Target, a bacterial nucleotidyltransferase family protein: MNSISLSQEAINELINGLLLIMKNNLAAIVLYGSVARGTDSAESDVDVAVLLKQSLSSEQEDGLSELMVNLNLKYGRVFSIVDIEEKMYEQWKEVVPFYKNLSKEGNKLWTAA

Starting design, a 70-residue minibinder: SESEKEAIIERFESMKDRIENIAEKPKEEVEESDDGDSEEEKEERKERIKTMGRRLKNKLIEIRKEMLEN

Computed backbone of the complex, before any changes:
């Protein structure tokens, strides 16, 4: 892990919260942006990509929103969590700039397997 | 490629709706919480969540550019 300012406690809570919310839908949790590069500060957003096997359900969308709010209130950080369908990511990661950058600099915090 | 753009746009509409719901959550959580916090502490929580909403919205704009621009 490359972060300068993000505690292991916060990372563990993020991972456990996502696992509880997504269950079997979760393929991977990927950290990217300044935190993944190790150039973050305490004021930086925590950029997270969640790779999913299928689209979010309404329940999962609600849970994700609650998790982001709770992490912000507890740790004072903005967790920017975007959901990405694993099939689309694999199909386009050599073409779409966002997926390409995620593939190059992303730090997998958790992966199904 | 036109169907690729439609798929990307559809995904962003879903994420946009989620961001708008997050912007509504600060008022609901603070107003309905049963706590002993002072009014100053409640205002601090509201401001943190409002700031989070703005930063998430800006992040979405940035990501949309990286997914749609050549």
């Amino acid at each position: 892990m490359n972060s300068i300012s993000l505690s292991q406690e916060a990372i563990n809570e993020l991972i456990n919260g996502l696992l509880l919310i997504m269950k079997n839908n979760l393929a991977a949790i990927v950290l990217y942006g300044s935190v993944a590069r190790g150039t973050d500060s305490a004021e930086s957003d925590v950029d997270v990509a969640v790779l999913l096997k299928q689209s979010l359900s309404s329940e999962q969308e609600d849970g994700l929103s609650e998790l982001m709010v709770n992490l912000n209130l507890k740790y004072g950080r903005v967790f920017s969590i975007v959901d990405i369908e694993e099939k689309m990511y694999e199909q386009w990661k050599e073409v779409v700039p966002f997926y390409k950058n995620l593939s190059k600099e992303g730090n997998k915090l958790w992966t199904a397997a | 490629s036109e169907s690729e753009k439609e798929a990307i746009i559809e995904r962003f509409e879903s994420m946009k709706d989620r961001i708008e719901n997050i912007a509504e959550k600060p008022k609901e959580e603070v107003e309905e919480s049963d706590d002993g916090d002072s009014e100053e502490e409640k205002e601090e929580r509201k401001e943190r969540i409002k700031t989070m909403g703005r930063r998430l919205k800006n992040k979405l704009i940035e990501i949309r550019k990286e997914m749609l621009e050549n």

The site ran from a target helix bearing Glu61, Ser65, Met68, Val69 and Leu73, across strands bearing Asp47, Ser80, Val82 and Asp83, to the region around Phe98. The binder lay against it with two helices. All structures and outcomes here were computed, with each mutant judged by prediction against the incumbent (the best design up to that point) and none measured in an assay.

In the R18N mutant, predicted recognition of the target was poorer. Arg18, in the binder's first helix, had rested against target Leu64, hydrogen-bonded to the Ile81 backbone and formed a salt bridge with Asp83. The mutant could not be placed reliably, perhaps because asparagine lacks both the reach and the charge of arginine. The starting design remained the incumbent.

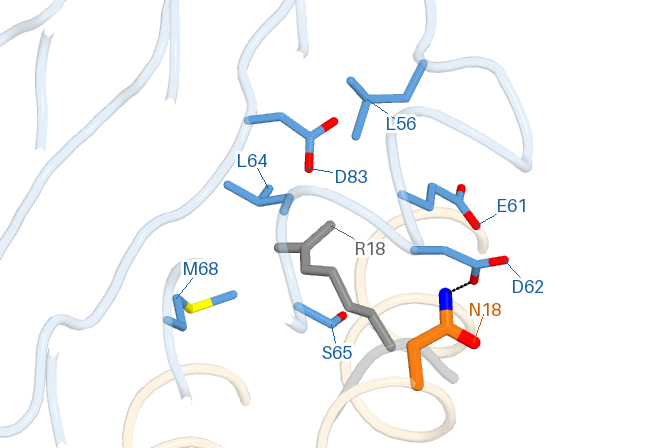
R18N near target Glu61, Leu64 and Asp83, with the old side chain gray, the new one orange and target residues blue. In every panel, a dashed line is a polar contact in that particular model; some don't hold up in repeat predictions, and the text doesn't count them.

The predicted effect of I63V on affinity was beneficial. In the second helix, Ile63 had touched target Phe98, and valine kept that contact while adding Val82. Elsewhere, binder Arg18 gained a salt bridge to target Glu61, and binder Leu56 met target Met68. The smaller side chain may have let the helices settle more closely. This mutant became the incumbent.

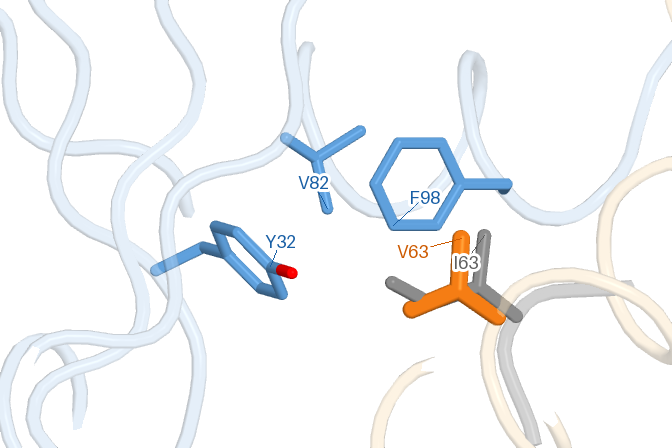
I63V with target Tyr32, Val82 and Phe98.

Relative to the incumbent, K25R made the modelled interaction neither stronger nor weaker. Binder Lys25 had leaned on target Ser65 and Val69, whereas arginine found no lasting partner. Binder Ile22 picked up Val69, which may have compensated, and an unfavorable approach between binder Glu29 and target Glu66 disappeared, along with contacts made by binder Arg45 and Arg48. The mutation was not kept.

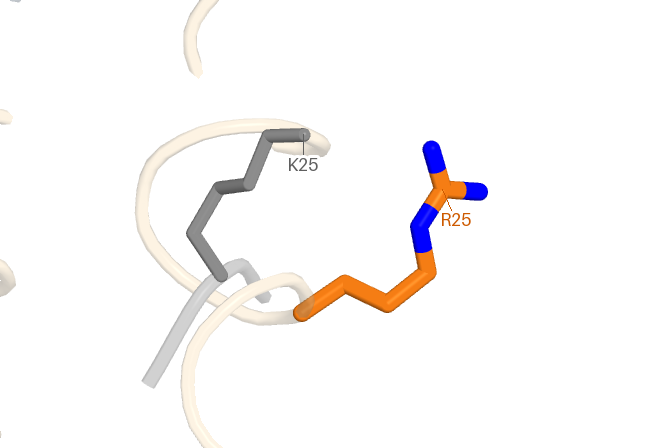
K25R, with the old binder laid onto the new pose and no target residue close enough to draw.

With R18V, recognition of the target was predicted to be poorer. Binder Arg18 by now bridged target Glu61 and Asp83, besides contacting Leu64 and the Ile81 backbone. Valine can supply neither salt bridges nor side-chain hydrogen bonds, and no dependable binding mode emerged. Like asparagine, it suggested that this acidic patch needed a long, positive side chain. The incumbent stood.

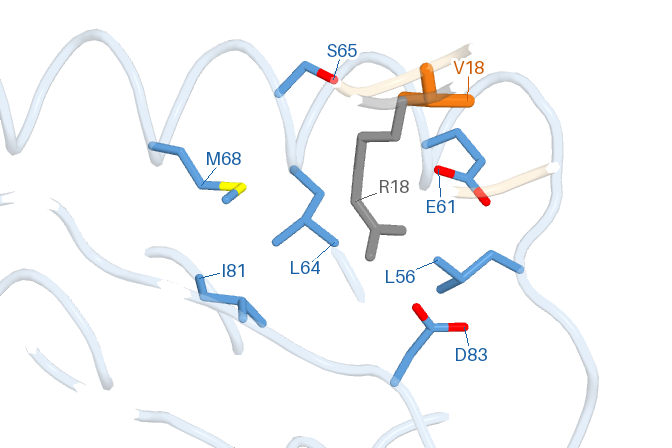
R18V laid onto the earlier design's pose, near target Glu61, Leu64, Ile81 and Asp83.

Together, R11K, M15I, K25R and K65E had a detrimental effect on computed affinity. Binder Arg11 had held target Asp83 through a salt bridge and a backbone hydrogen bond, Met15 had lain against target Val82 and Asp83, and binder Lys65 had no regular partner. The mutant's position on the target was uncertain, so contacts could not show which change was responsible, although K25R alone had been harmless. The set was discarded.

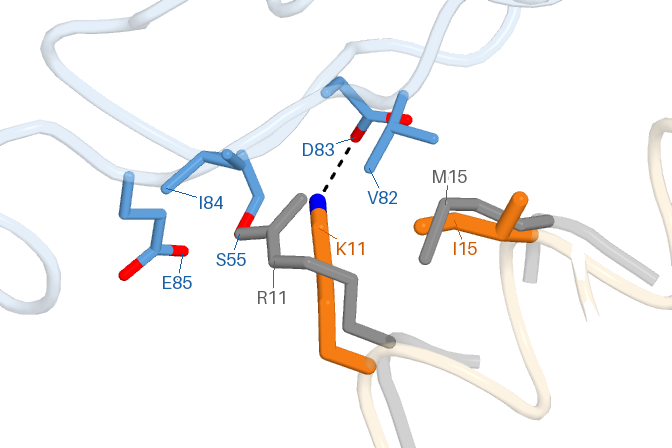
R11K and M15I with target Val82, Asp83, Ile84 and Glu85.

Compared with the incumbent, E4Y made the predicted interaction much stronger. Near the start of the first helix, Glu4 had hydrogen-bonded to target Gln91 and touched Trp92. Tyrosine nestled among target Met88, Trp92, Val96 and Tyr99, a largely hydrophobic cluster that probably suited an aromatic ring better than a carboxylate. The pose also shifted: binder Arg11 reached target Glu61 and binder Phe12 met target Val82, while Ile8, Met15 and Arg18 of the binder each gave up a nonpolar contact. The mutant became the incumbent.

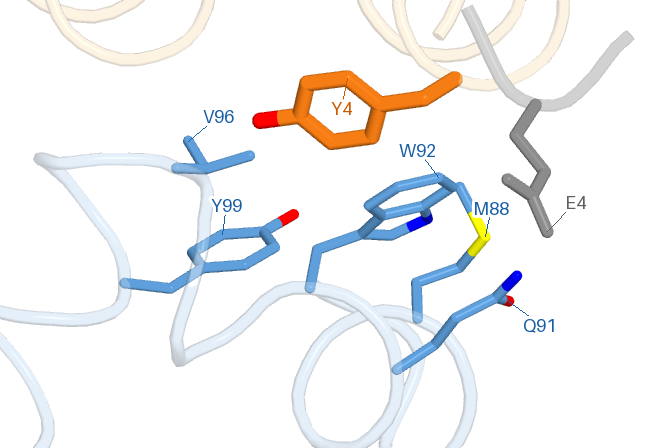
E4Y among target Met88, Gln91, Trp92, Val96 and Tyr99.

In the P26K and L60S double mutant, predicted recognition was much better. Binder Pro26 had made no consistent contact. Lysine there formed a salt bridge with target Glu66, hydrogen-bonded to Asn70 and laid its aliphatic stem along Val69 and Leu73. Binder Leu60 had only grazed target Ser80 and Val82, and serine stayed clear of the target. The new contacts pointed to Lys26 as the likelier cause, though neither mutation was tested alone. Both were carried forward.

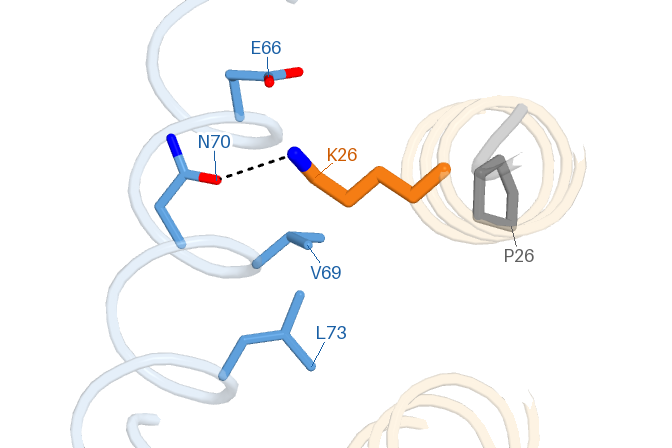
P26K beside target Glu66, Val69, Asn70 and Leu73.

The expected effect of K59G on affinity was severely detrimental. From the second helix, Lys59 had formed salt bridges with target Asp45 and Asp47 while lying across Val78 and Ser80. Glycine only brushed Asp45 and Ser80. Leaving those aspartates without a counter-charge probably explained much of the loss, and glycine may also have loosened the helix. Lys59 was retained.

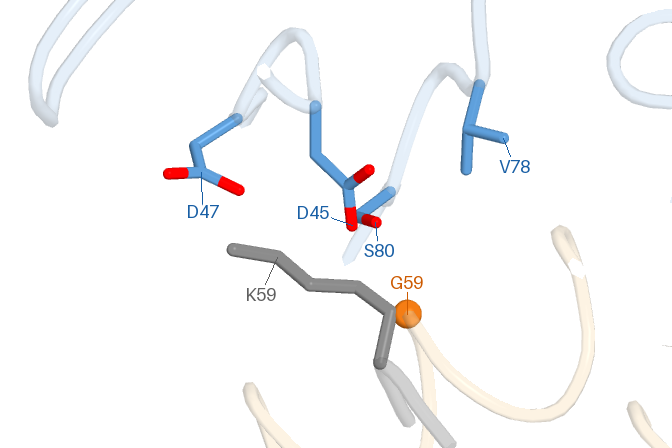
K59G with target Asp45, Asp47, Val78 and Ser80.

Against the incumbent, R11K with N70Q left the modelled interaction about as strong as before. Binder Arg11 had paired with target Glu61 and Asp83. Lysine let go of Glu61 but kept the Asp83 salt bridge and hydrogen-bonded to that residue's backbone, so either basic residue appeared adequate. At the binder's C-terminus, glutamine skimmed target Pro97 just as asparagine had. The incumbent was unchanged.

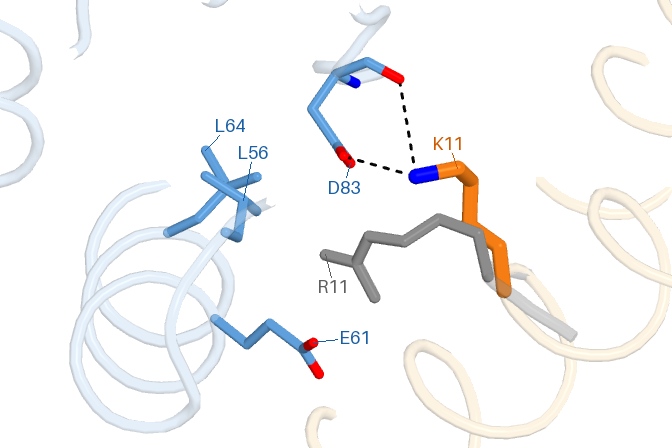
R11K near target Glu61, Leu64 and Asp83.

In the mutant combining R11K, I19V, S60L and E66A, predicted recognition was better. Binder Lys11 again kept target Asp83 and released Glu61, and binder Val19 kept target Val69 but lost Met68. The restored Leu60 lightly touched target Met68, while Ala66, like the glutamate before it, hardly reached target Phe98. Elsewhere, binder Arg18, Leu56 and Met67 gained target Ser65, Asn72 and Val82, respectively, as other contacts lapsed. Removing a negative charge near an acidic target may have helped, but the contacts gave no clear explanation and no mutation could be singled out. This became the incumbent.

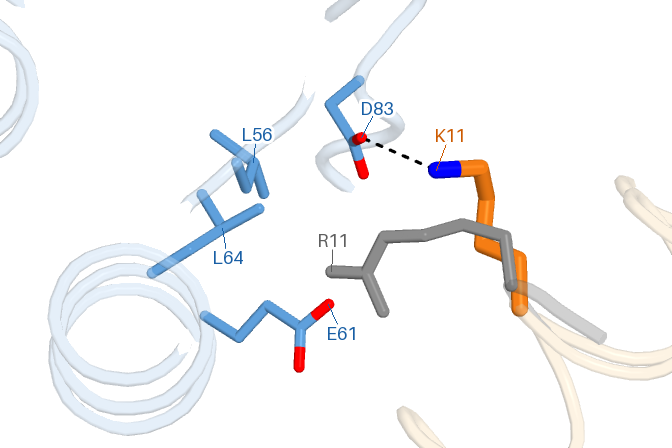
R11K with target Leu56, Glu61, Leu64 and Asp83.

The effect of K59T with L60M on predicted affinity was detrimental. Binder Thr59 still touched target Asp45, Val78 and Ser80 and hydrogen-bonded to Asp45, but the salt bridges to Asp45 and Asp47 were gone. Binder Met60 lost leucine's faint contact with target Met68. Taken with the glycine result, this suggested that position 59 needed its charge, although L60M may have contributed. Neither was kept.

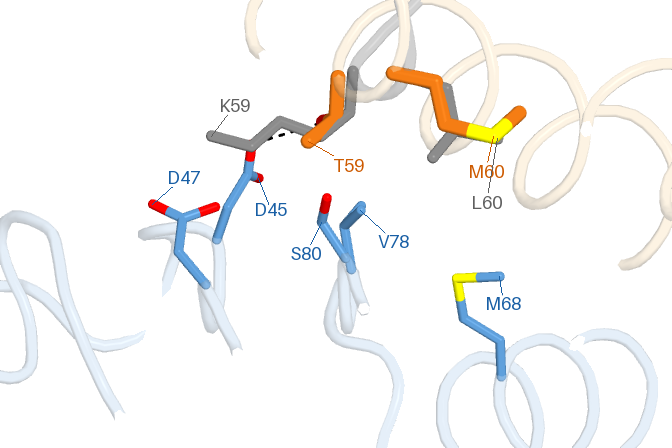
K59T and L60M with target Asp45, Asp47, Met68, Val78 and Ser80.

Relative to the incumbent, A66Y neither strengthened nor weakened the computed interaction. Where binder Ala66 had scarcely met target Phe98, tyrosine lay against it and hydrogen-bonded to Asn101. The added contacts brought no evident gain, possibly because they sat at the rim of the site. Alanine stayed.

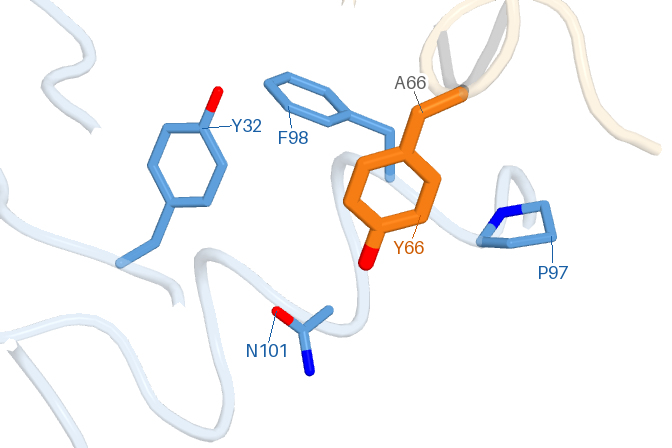
A66Y beside target Tyr32, Pro97, Phe98 and Asn101.

In the R18K and L56Y mutant, modelled recognition was poorer. Binder Arg18 now formed salt bridges with target Glu61 and Asp62, and lysine kept only the one to Asp62. Binder Tyr56 held target Met68 but lost leucine's contact with Asn72, while binder Met52 moved from target Val69 toward Gly76 and Arg77. Either weaker charge pairing or the bulky ring could have been responsible. The pair was dropped.

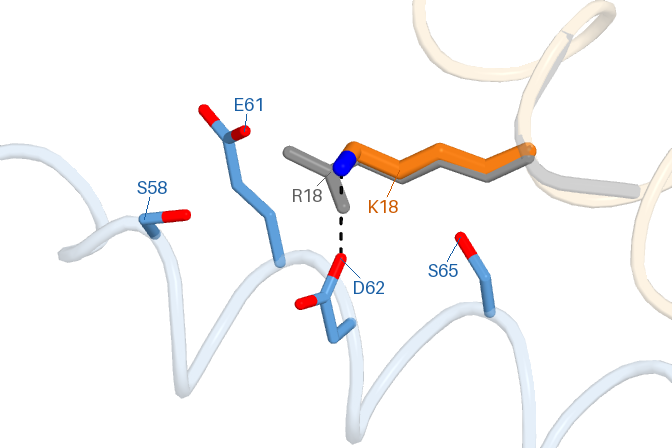
R18K with target Ser58, Glu61, Asp62 and Ser65.

No effect on affinity was expected from A66W. In place of the binder's small alanine, tryptophan spread over target Tyr32, Phe98 and Asn101, and contact with target Val82 passed from binder Met67 to Met15. As with tyrosine, covering more of this edge seemed to add little, and the incumbent stood.

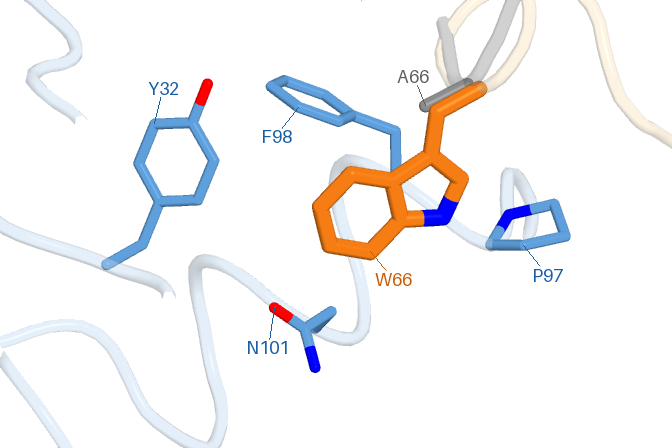
A66W beside target Tyr32, Pro97, Phe98 and Asn101.

Compared with the incumbent, the combination of K11N, R18N, A66F and N70Y made the predicted interaction weaker. Binder Asn11 and Asn18 offered hydrogen bonds to target Asp83 and Ser65, respectively, in place of salt bridges. Binder Phe66 met target Phe98 and Asn101, and binder Tyr70 met target Pro97, but binder Tyr4 lost its hydrogen bond to target Tyr99. The lost positive charges were the likeliest cause, since R18N alone had hurt earlier and other aromatics at position 66 had been neutral. None was adopted.

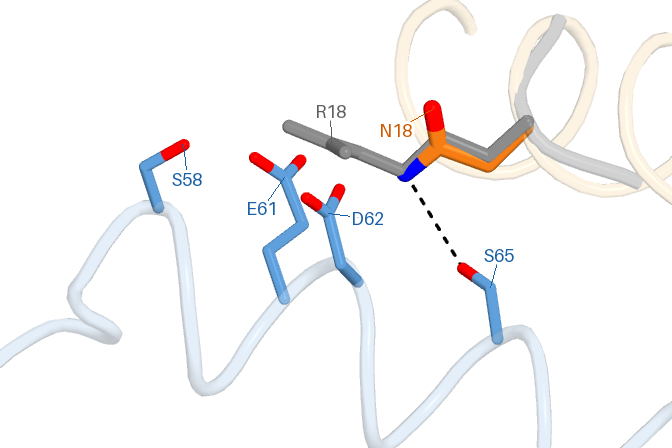
R18N near target Ser58, Glu61, Asp62 and Ser65.

With R18K, R48H, L56M and V63F, predicted recognition was much poorer. Binder Lys18 again lacked the salt bridge to target Glu61. The other new residues added contacts: His48 hydrogen-bonded to the backbone of target Leu73, Met56 reached target Val69, and Phe63 reached target Phe98. However, binder Tyr4 lost target Met88 and its hydrogen bond to Tyr99, and binder Met52 again left target Val69. Bulk at position 63 may have unseated the helices, though the mutations could not be separated. The incumbent was retained.

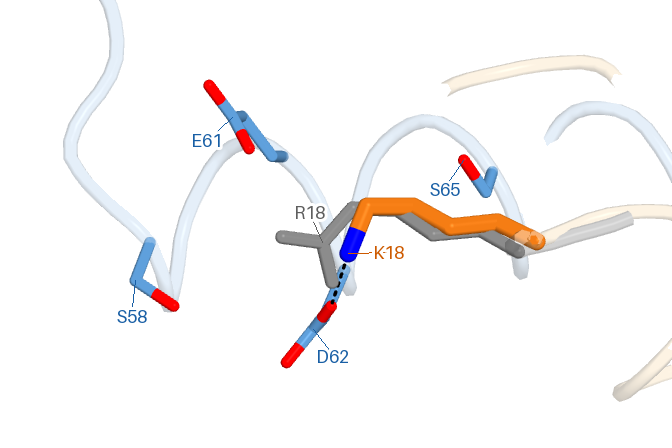
R18K beside target Ser58, Glu61, Asp62 and Ser65.

The best design overall carried E4Y, R11K, I19V, P26K, I63V and E66A, with position 60 back at leucine. It had a confidently modelled interface and was predicted to bind far better than the starting design.

Final sequence: SESYKEAIIEKFESMKDRVENIAEKKKEEVEESDDGDSEEEKEERKERIKTMGRRLKNKLIEVRKAMLEN

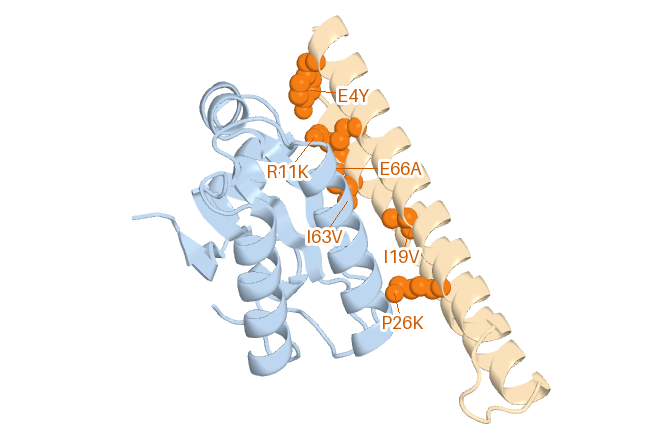
The final complex, with the target pale blue, the binder pale orange and side chains that differ from the start as orange spheres.

The predictions favored long, positive binder side chains facing the target's acidic groups: Lys59 at Asp45 and Asp47, Arg18 at Glu61 and Asp62, lysine or arginine at position 11 by Asp83, and probably Lys26 at Glu66. They also favored an aromatic Tyr4 against target Met88 and Tyr99, and a compact Val63 near target Val82. Binder Val19, Ile22, Ile49, Met52 and Leu56 supplied nonpolar cover along the target helix from Ser65 to Leu73. The changes to avoid were short or uncharged residues at binder positions 18 and 59 and, less certainly because they were tested only in combinations, lysine at 18 and large rings at 56 or 63. Aromatics at binder position 66 added contacts without a predicted benefit.